# Edits to a minibinder against TsaE

The target was TsaE from Bacillota, a protein involved in making the tRNA modification threonylcarbamoyladenosine.

Target sequence: MNKLVIKNEQETKEFGLKLADRLRPGSLVALIGDLGTGKTALTKYIAQGLGIQEAITSPTFTIVQEYHQGRLPLYHFDVYRVSDPDELFEIGYEEYFFGQGVSVVEWADLILELLPEEAIVIRIAYGSQEGERIYDIEGLEAAE

Starting 89-residue minibinder: RPPPRYRLLSVEVRRYEKPDGDVLFVTLYLIEGEFDSRRIFRYDIPKDVDVTADYSVRDGVATIVLRFSDGRVVTITFNLYTGEHSLRQ

The predicted pose of the binder on its target:
Amino acid sequence: MNKLVIKNEQETKEFGLKLADRLRPGSLVALIGDLGTGKTALTKYIAQGLGIQEAITSPTFTIVQEYHQGRLPLYHFDVYRVSDPDELFEIGYEEYFFGQGVSVVEWADLILELLPEEAIVIRIAYGSQEGERIYDIEGLEAAE
Amino acid sequence: RPPPRYRLLSVEVRRYEKPDGDVLFVTLYLIEGEFDSRRIFRYDIPKDVDVTADYSVRDGVATIVLRFSDGRVVTITFNLYTGEHSLRQ
């Protein structure tokens, strides 16, 4: 239950890198926000913080991408086109969400009932200034 | 010359039936370094449409072609060096 003002892309990067340092096997980061709020940019910086140098994209028709280059596996989900949470059972989402890697789920509000209880939930909204974002963060203790 | 970052093992096309219309899951089974890795694509497909698929690898690019009985052809490319993909209809 933290609100954080993110003023620009550099602050998004700094946040993503610091968040990545706190992720453990089984961590899930749920990203919720309207189109263009920067979910994929934050995902990119989380991935970078895990040691993944591969380009992170959120293509229109991809639902799951795995990355094994970093210190933990990264499972990137984009569920925007999913119309029924049962589709995730069909692709075996449980081995990702409850496994030993890190899951980053874009558009997670569409599948809230499937998220683990300890998920880190980040709701991203536009701020009052140009380039500004407001992060409403649940499931992450305040760091110094 | 270093080998590609990815090696394609196989492509699975699986149809998931639903009351309102079916979904195709196209899974690329890859080796990423020494690890098994997957890319999963999702497509809506009408219940009365059939699909066939083939794939090939040439010059470090995997090409997956989906042929639909309604005449559509969808091509997915996956660059085995970069992990980038594209879709063309």

The site comprised target strand I63–Y67, nearby loops, and an acidic helical patch around target E87 and E90. All structures and binding effects described here were computed, and none was tested experimentally. Each design was made from the running best; residues belong to the binder unless assigned to the target.

## The paired strands and their flanks

Design 1 combined F35Y and L87F, at residues that rested against target H68 and F61, respectively. Modeling suggested that, upon these edits, the binder gained affinity. Both partners were kept, so the contacts did not reveal which edit helped. This became the running best.

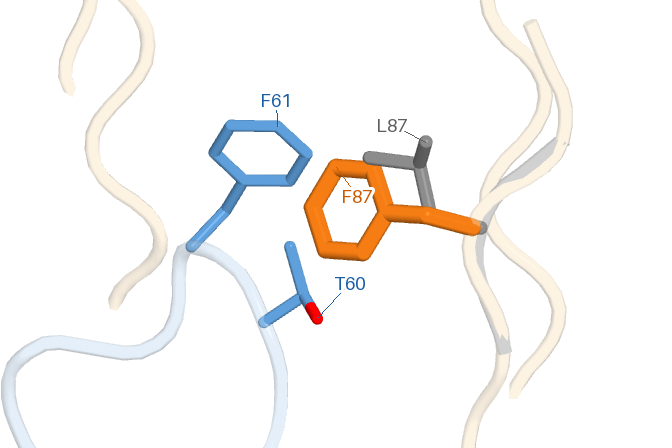
L87F beside target T60 and F61, with the old side chain gray, the new one orange and target residues blue. The close-ups each come from a single predicted structure, whose polar contacts are dashed; the text counts only contacts that most of the models share.

Design 2 carried D36R, R39K and F87W. The D36 backbone had hydrogen-bonded to target H68, R39 had engaged target E54, Q65 and Y67, and F87 had touched target F61. Due to these edits, the predicted interaction was severely undermined. No reliable binding arrangement emerged, leaving the cause unresolved.

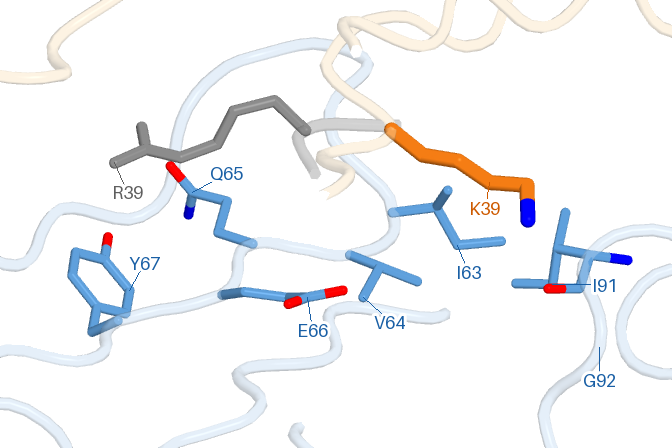
R39K, overlaid on the earlier pose, with target I63–Y67 and I91.

Design 3 introduced Y16R, D36S and R38A. Y16 had lain against target E87 and E90, D36 had bonded to target H68, and R38 had formed salt bridges with target E66 and E95 and a hydrogen bond to target Y96. Following these edits, predicted binding was enhanced. R16 formed a salt bridge with target D84, while S36 and A38 preserved the backbone hydrogen bonds. Strand pairing apparently did not need the long arginine at 38. All three edits were carried forward.

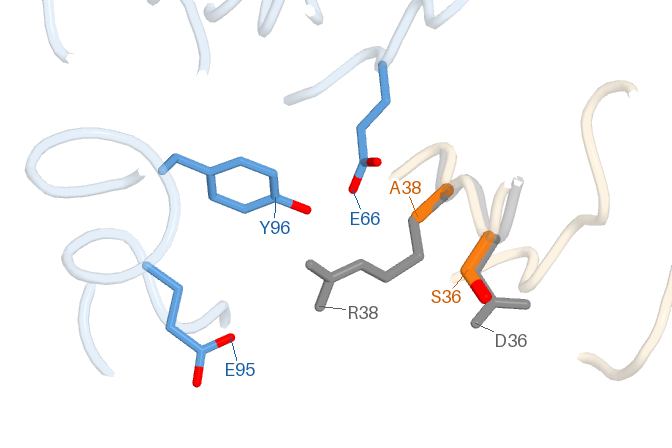
R38A and D36S with target E66, E95 and Y96.

Design 4 made the reversions R16Y and A38R, where R16 had paired with target D84 and A38 with the backbone of target E66. Computationally, this binder bound very unfavorably compared with the running best. Neither restored residue held a lasting contact, suggesting that the binder had shifted.

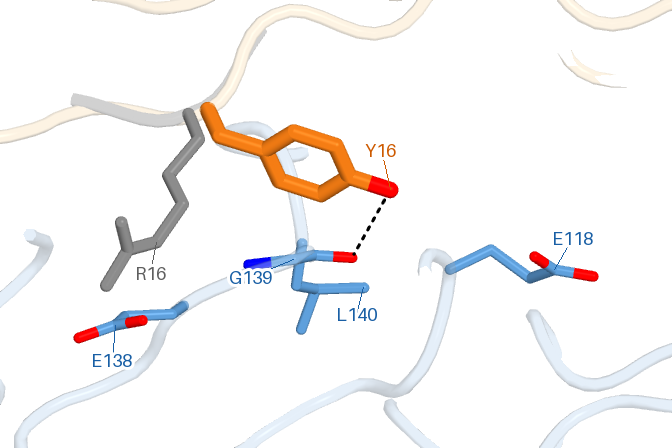
R16Y, with the earlier binder overlaid on the variant's pose, and target E118, E138, G139 and L140.

Design 5 applied S36D, A38R and F87L at residues contacting target H68, E66 and F61, respectively. The combination was notable because it greatly impaired predicted binding. Those contacts survived, and R38 regained its salt bridge to target E66, although R16 no longer lay against target E87. An added salt bridge evidently did not guarantee a benefit.

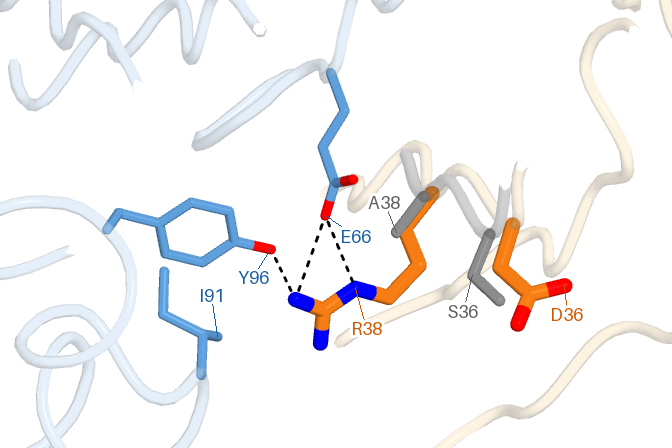
A38R and S36D with target E66, I91 and Y96.

Design 6 joined R16Y and A38R, at the partners of target D84 and E66, with E34D, at a loop residue lacking stable contacts. Modeling suggested that the binder lost affinity. Y16 met target E87 and E90, and R38 engaged target E66 and Y96, while R39 traded its hydrogen bond from the target E66 backbone to target Q65. Every design restoring R38 fared worse, perhaps because immobilizing arginine was costly, though none isolated that edit.

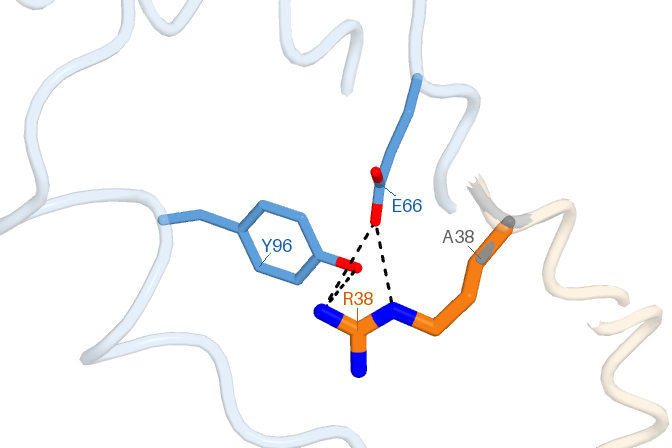
A38R with target E66 and Y96.

## The acidic patch and neighboring loops

Design 7 carried R16D and S36T, altering the partners of target D84 and H68. Due to these edits, the modeled interaction was undermined. D16 sat near target E90, where like charges probably repelled, and T36 only grazed target E66 and H68.

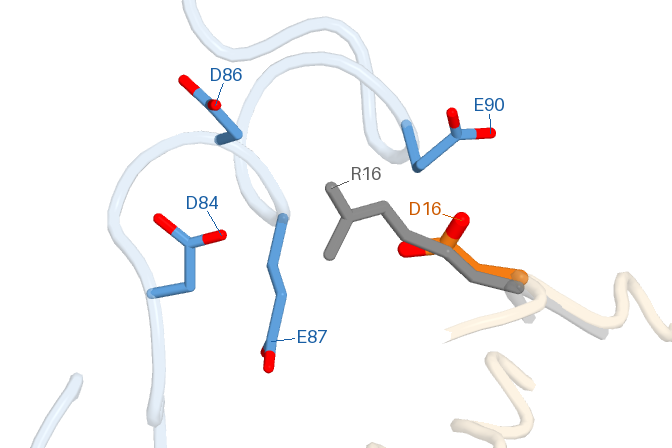
R16D with target D84, D86, E87 and E90.

Design 8 introduced R5E, R16V and R42K, replacing arginines salt-bridged to target E54, D84 and E87, respectively. Following these edits, predicted binding was essentially unaltered. E5 and V16 gave up their salt bridges, but K42 kept that to target E87 and K18 gained one with target D84, possibly compensating. The edits were not retained.

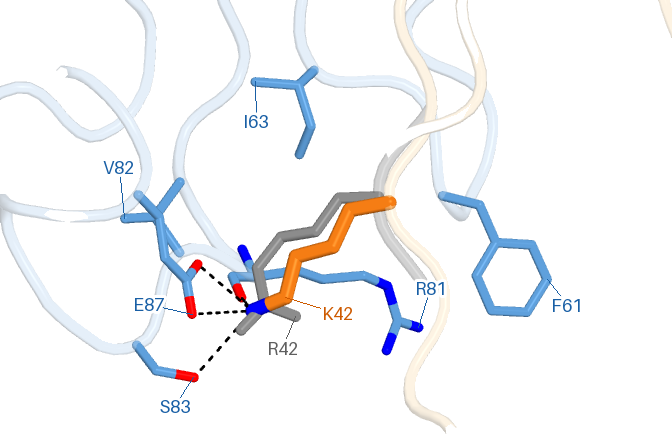
R42K with target F61, I63, R81–S83 and E87.

Design 9 combined H85L and F87P. H85 had touched target P59 and hydrogen-bonded to target T62; F87 had contacted target F61. Computationally, this binder bound comparably to the running best, which stayed in place. L85 kept only target P59 and P87 had no lasting partner, but F41 now met target F61, perhaps offsetting the loss.

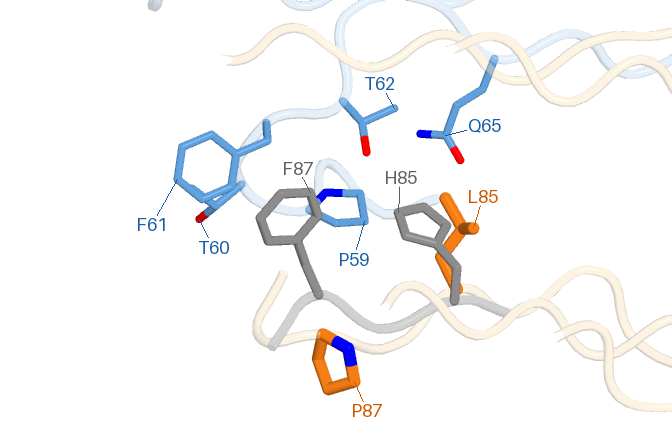
H85L and F87P with target P59–T62 and Q65.

Design 10 paired R16Y, at the partner of target D84, with Q89V, at a residue that brushed target F61. The pair was informative because it hardly moved predicted binding. Y16 lay against target E87 and E90, and V89 made no stable contact, suggesting that the R16 salt bridge was dispensable. The running best was unchanged.

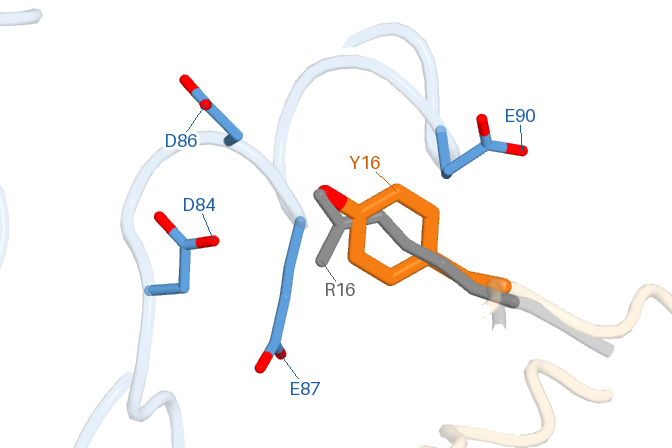
R16Y with target D84, D86, E87 and E90.

Design 11 carried V23K and E32S. V23 had grazed target E87, whereas E32 had touched target Y67 and hydrogen-bonded to target H68 and Q69. Modeling suggested that, upon these edits, the binder lost much of its affinity. It could not be placed reliably; losing the E32 hydrogen bonds may have contributed.

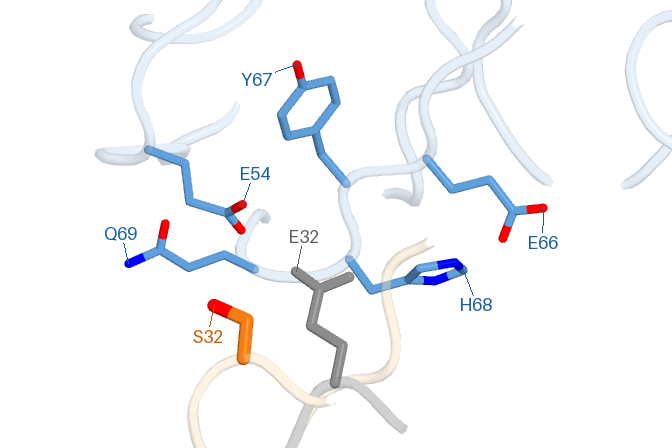
E32S with target E54 and E66–Q69.

Design 12 introduced K18V, F25L and F41M. K18 had bonded to target S83 and E87, F25 had covered target E87, E90 and I91, and F41 had touched target T62. Due to these edits, the predicted interaction was greatly weakened. Although M41 contacted target F61 and T62, V18 disengaged and L25 scarcely reached the surface, probably costing both charge pairing and packing.

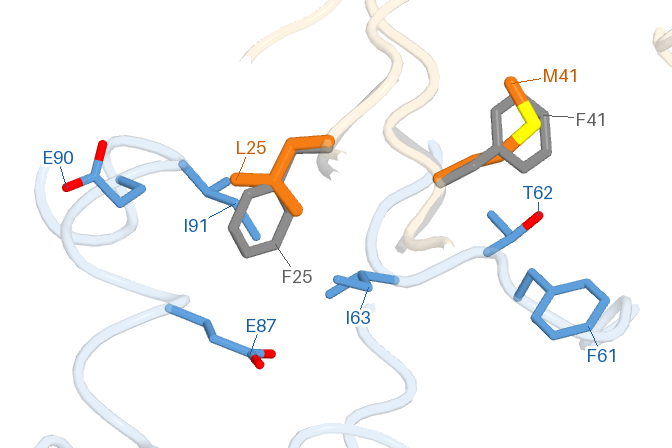
F25L and F41M with target F61–I63, E87, E90 and I91.

Design 13 combined R14L, R16A and G83A. R14 and G83 had brushed target E90 and E54, respectively, while R16 had spanned the acidic patch. Following these edits, predicted binding was reduced. L14 and A83 remained marginal, and A16 touched only target E90. Removing both positive charges near an acidic surface was a plausible cause.

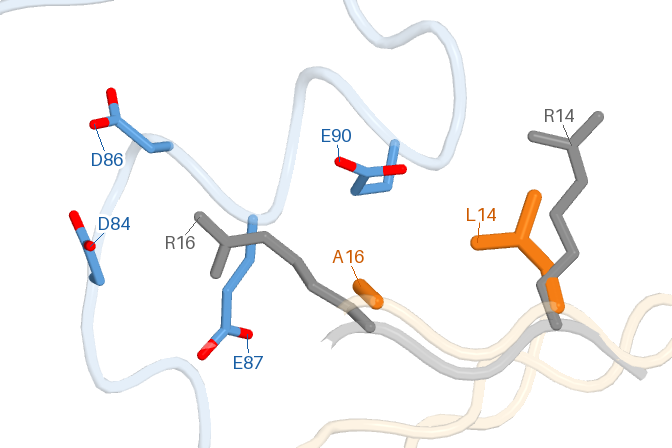
R16A and R14L with target D84, D86, E87 and E90.

## The central strand and surrounding sheet

Design 14 carried Y35R, S37Q and R42N. Y35 had touched target H68, and S37 had hydrogen-bonded to the target E66 backbone. R42 had contacted target F61, I63, R81 and V82 and salt-bridged to target E87. Computationally, this binder bound far less favorably than the running best. No dependable complex resulted, possibly because asparagine lacked arginine's reach and charge.

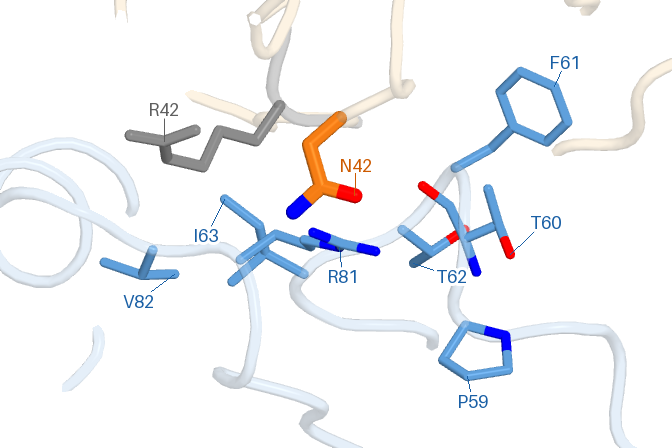
R42N with target P59–I63, R81 and V82.

Design 15 applied K18D, S37V and R42G, replacing basic partners of target E87 and the serine bonded to target E66. These edits merited attention because they sharply impaired predicted binding. The binder's placement was uncertain, but charge repulsion, a missing hydroxyl and glycine's flexibility could each have contributed.

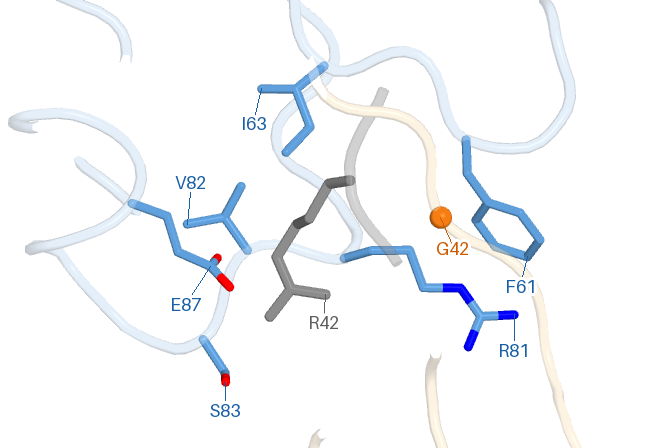
R42G with target F61, I63, R81–S83 and E87.

Design 16 introduced R14K, R16Y and I40W. Both arginines had faced the acidic patch; I40 had formed backbone hydrogen bonds with target I63 and V64 and nestled against them and target I91. Modeling suggested a large loss of affinity. No credible docking emerged. Since Y16 had been tolerated in design 10, crowding by tryptophan was a likelier explanation, though unproven.

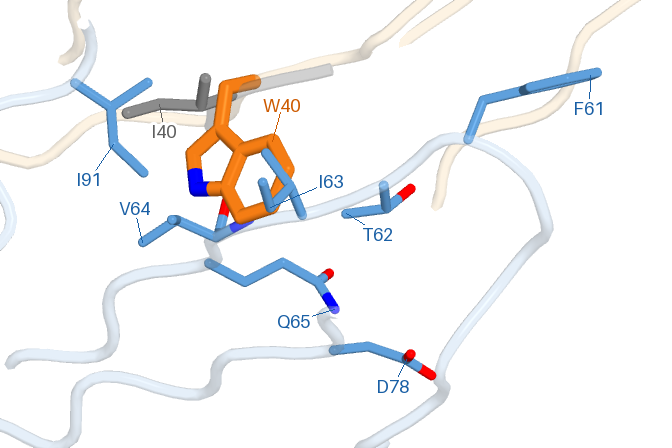
I40W, overlaid on the earlier pose, with target F61–Q65, D78 and I91.

Design 17 paired R14Y and S37R, where R14 had grazed target E90 and S37 had bonded to the target E66 backbone. Due to these edits, the computed interaction was severely undermined. The binder found no well-defined position. Every replacement of S37 had accompanied such a result, suggesting a need for its small hydroxyl side chain, although other edits were always present.

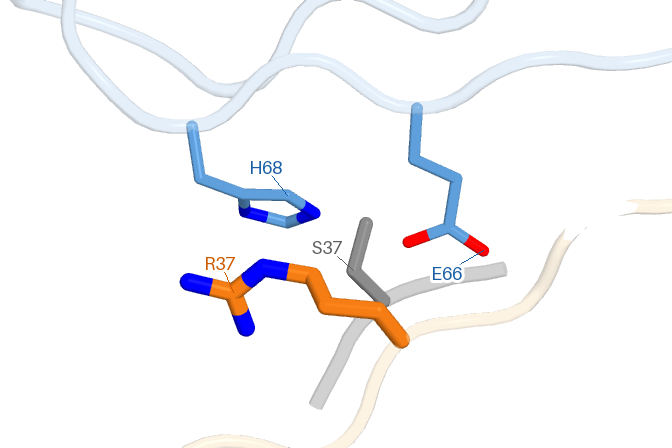
S37R with target E66 and H68.

Design 18 combined R16Y, I31K and F87L. R16 had paired with target D84, I31 had lacked stable contacts, and F87 had touched target F61. Following these edits, predicted binding was enhanced, and they were kept. Y16 lay against target E87 and E90, while K31 had no lasting partner. F41 and H85 joined L87 against target F61 as Y43 withdrew. This repacking may have helped, as might added positive charge at 31, but no edit could be credited alone.

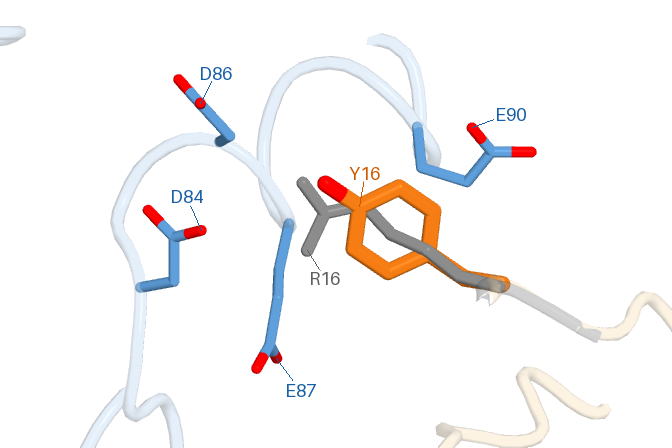
R16Y with target D84, D86, E87 and E90.

## The interface as a whole

Design 18 was the best overall, with predicted binding far better than that of the start. Its net edits were I31K, F35Y, D36S and R38A.

Final sequence: RPPPRYRLLSVEVRRYEKPDGDVLFVTLYLKEGEYSSARIFRYDIPKDVDVTADYSVRDGVATIVLRFSDGRVVTITFNLYTGEHSLRQ

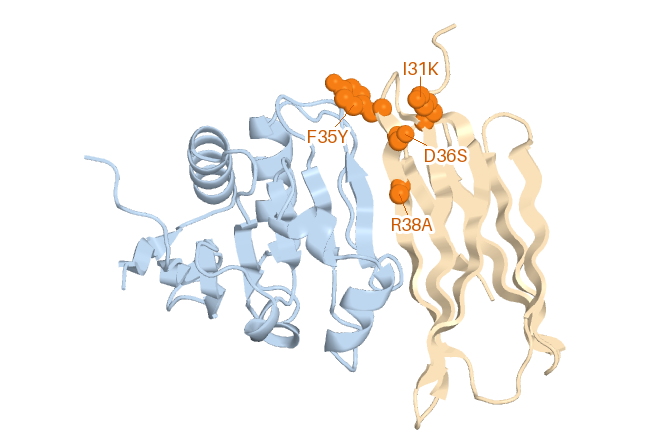
The final complex, with the target pale blue, the binder pale orange and side chains differing from the start as orange spheres.

The predictions favored a binder strand paired through its backbone with target F61–E66. As far as grouped edits could show, it called for serine at 37, a small residue at 38, a moderately sized hydrophobic residue at 40, and a long basic one, arginine or lysine, at 42. Basic K18 and aromatic F25 complemented the acidic helix, E32 and Y35 met the loop at target H68, R39 paired with target E54, and F41, H85 and L87 gathered around target F61. Positions 16 and 87 accepted several side chains.

The predictions disfavored designs that restored arginine at 38, enlarged 37 or 40, trimmed 25 or 32, put a short neutral residue at 42, or placed acidic residues at 16 or 18, opposite the target's carboxylates.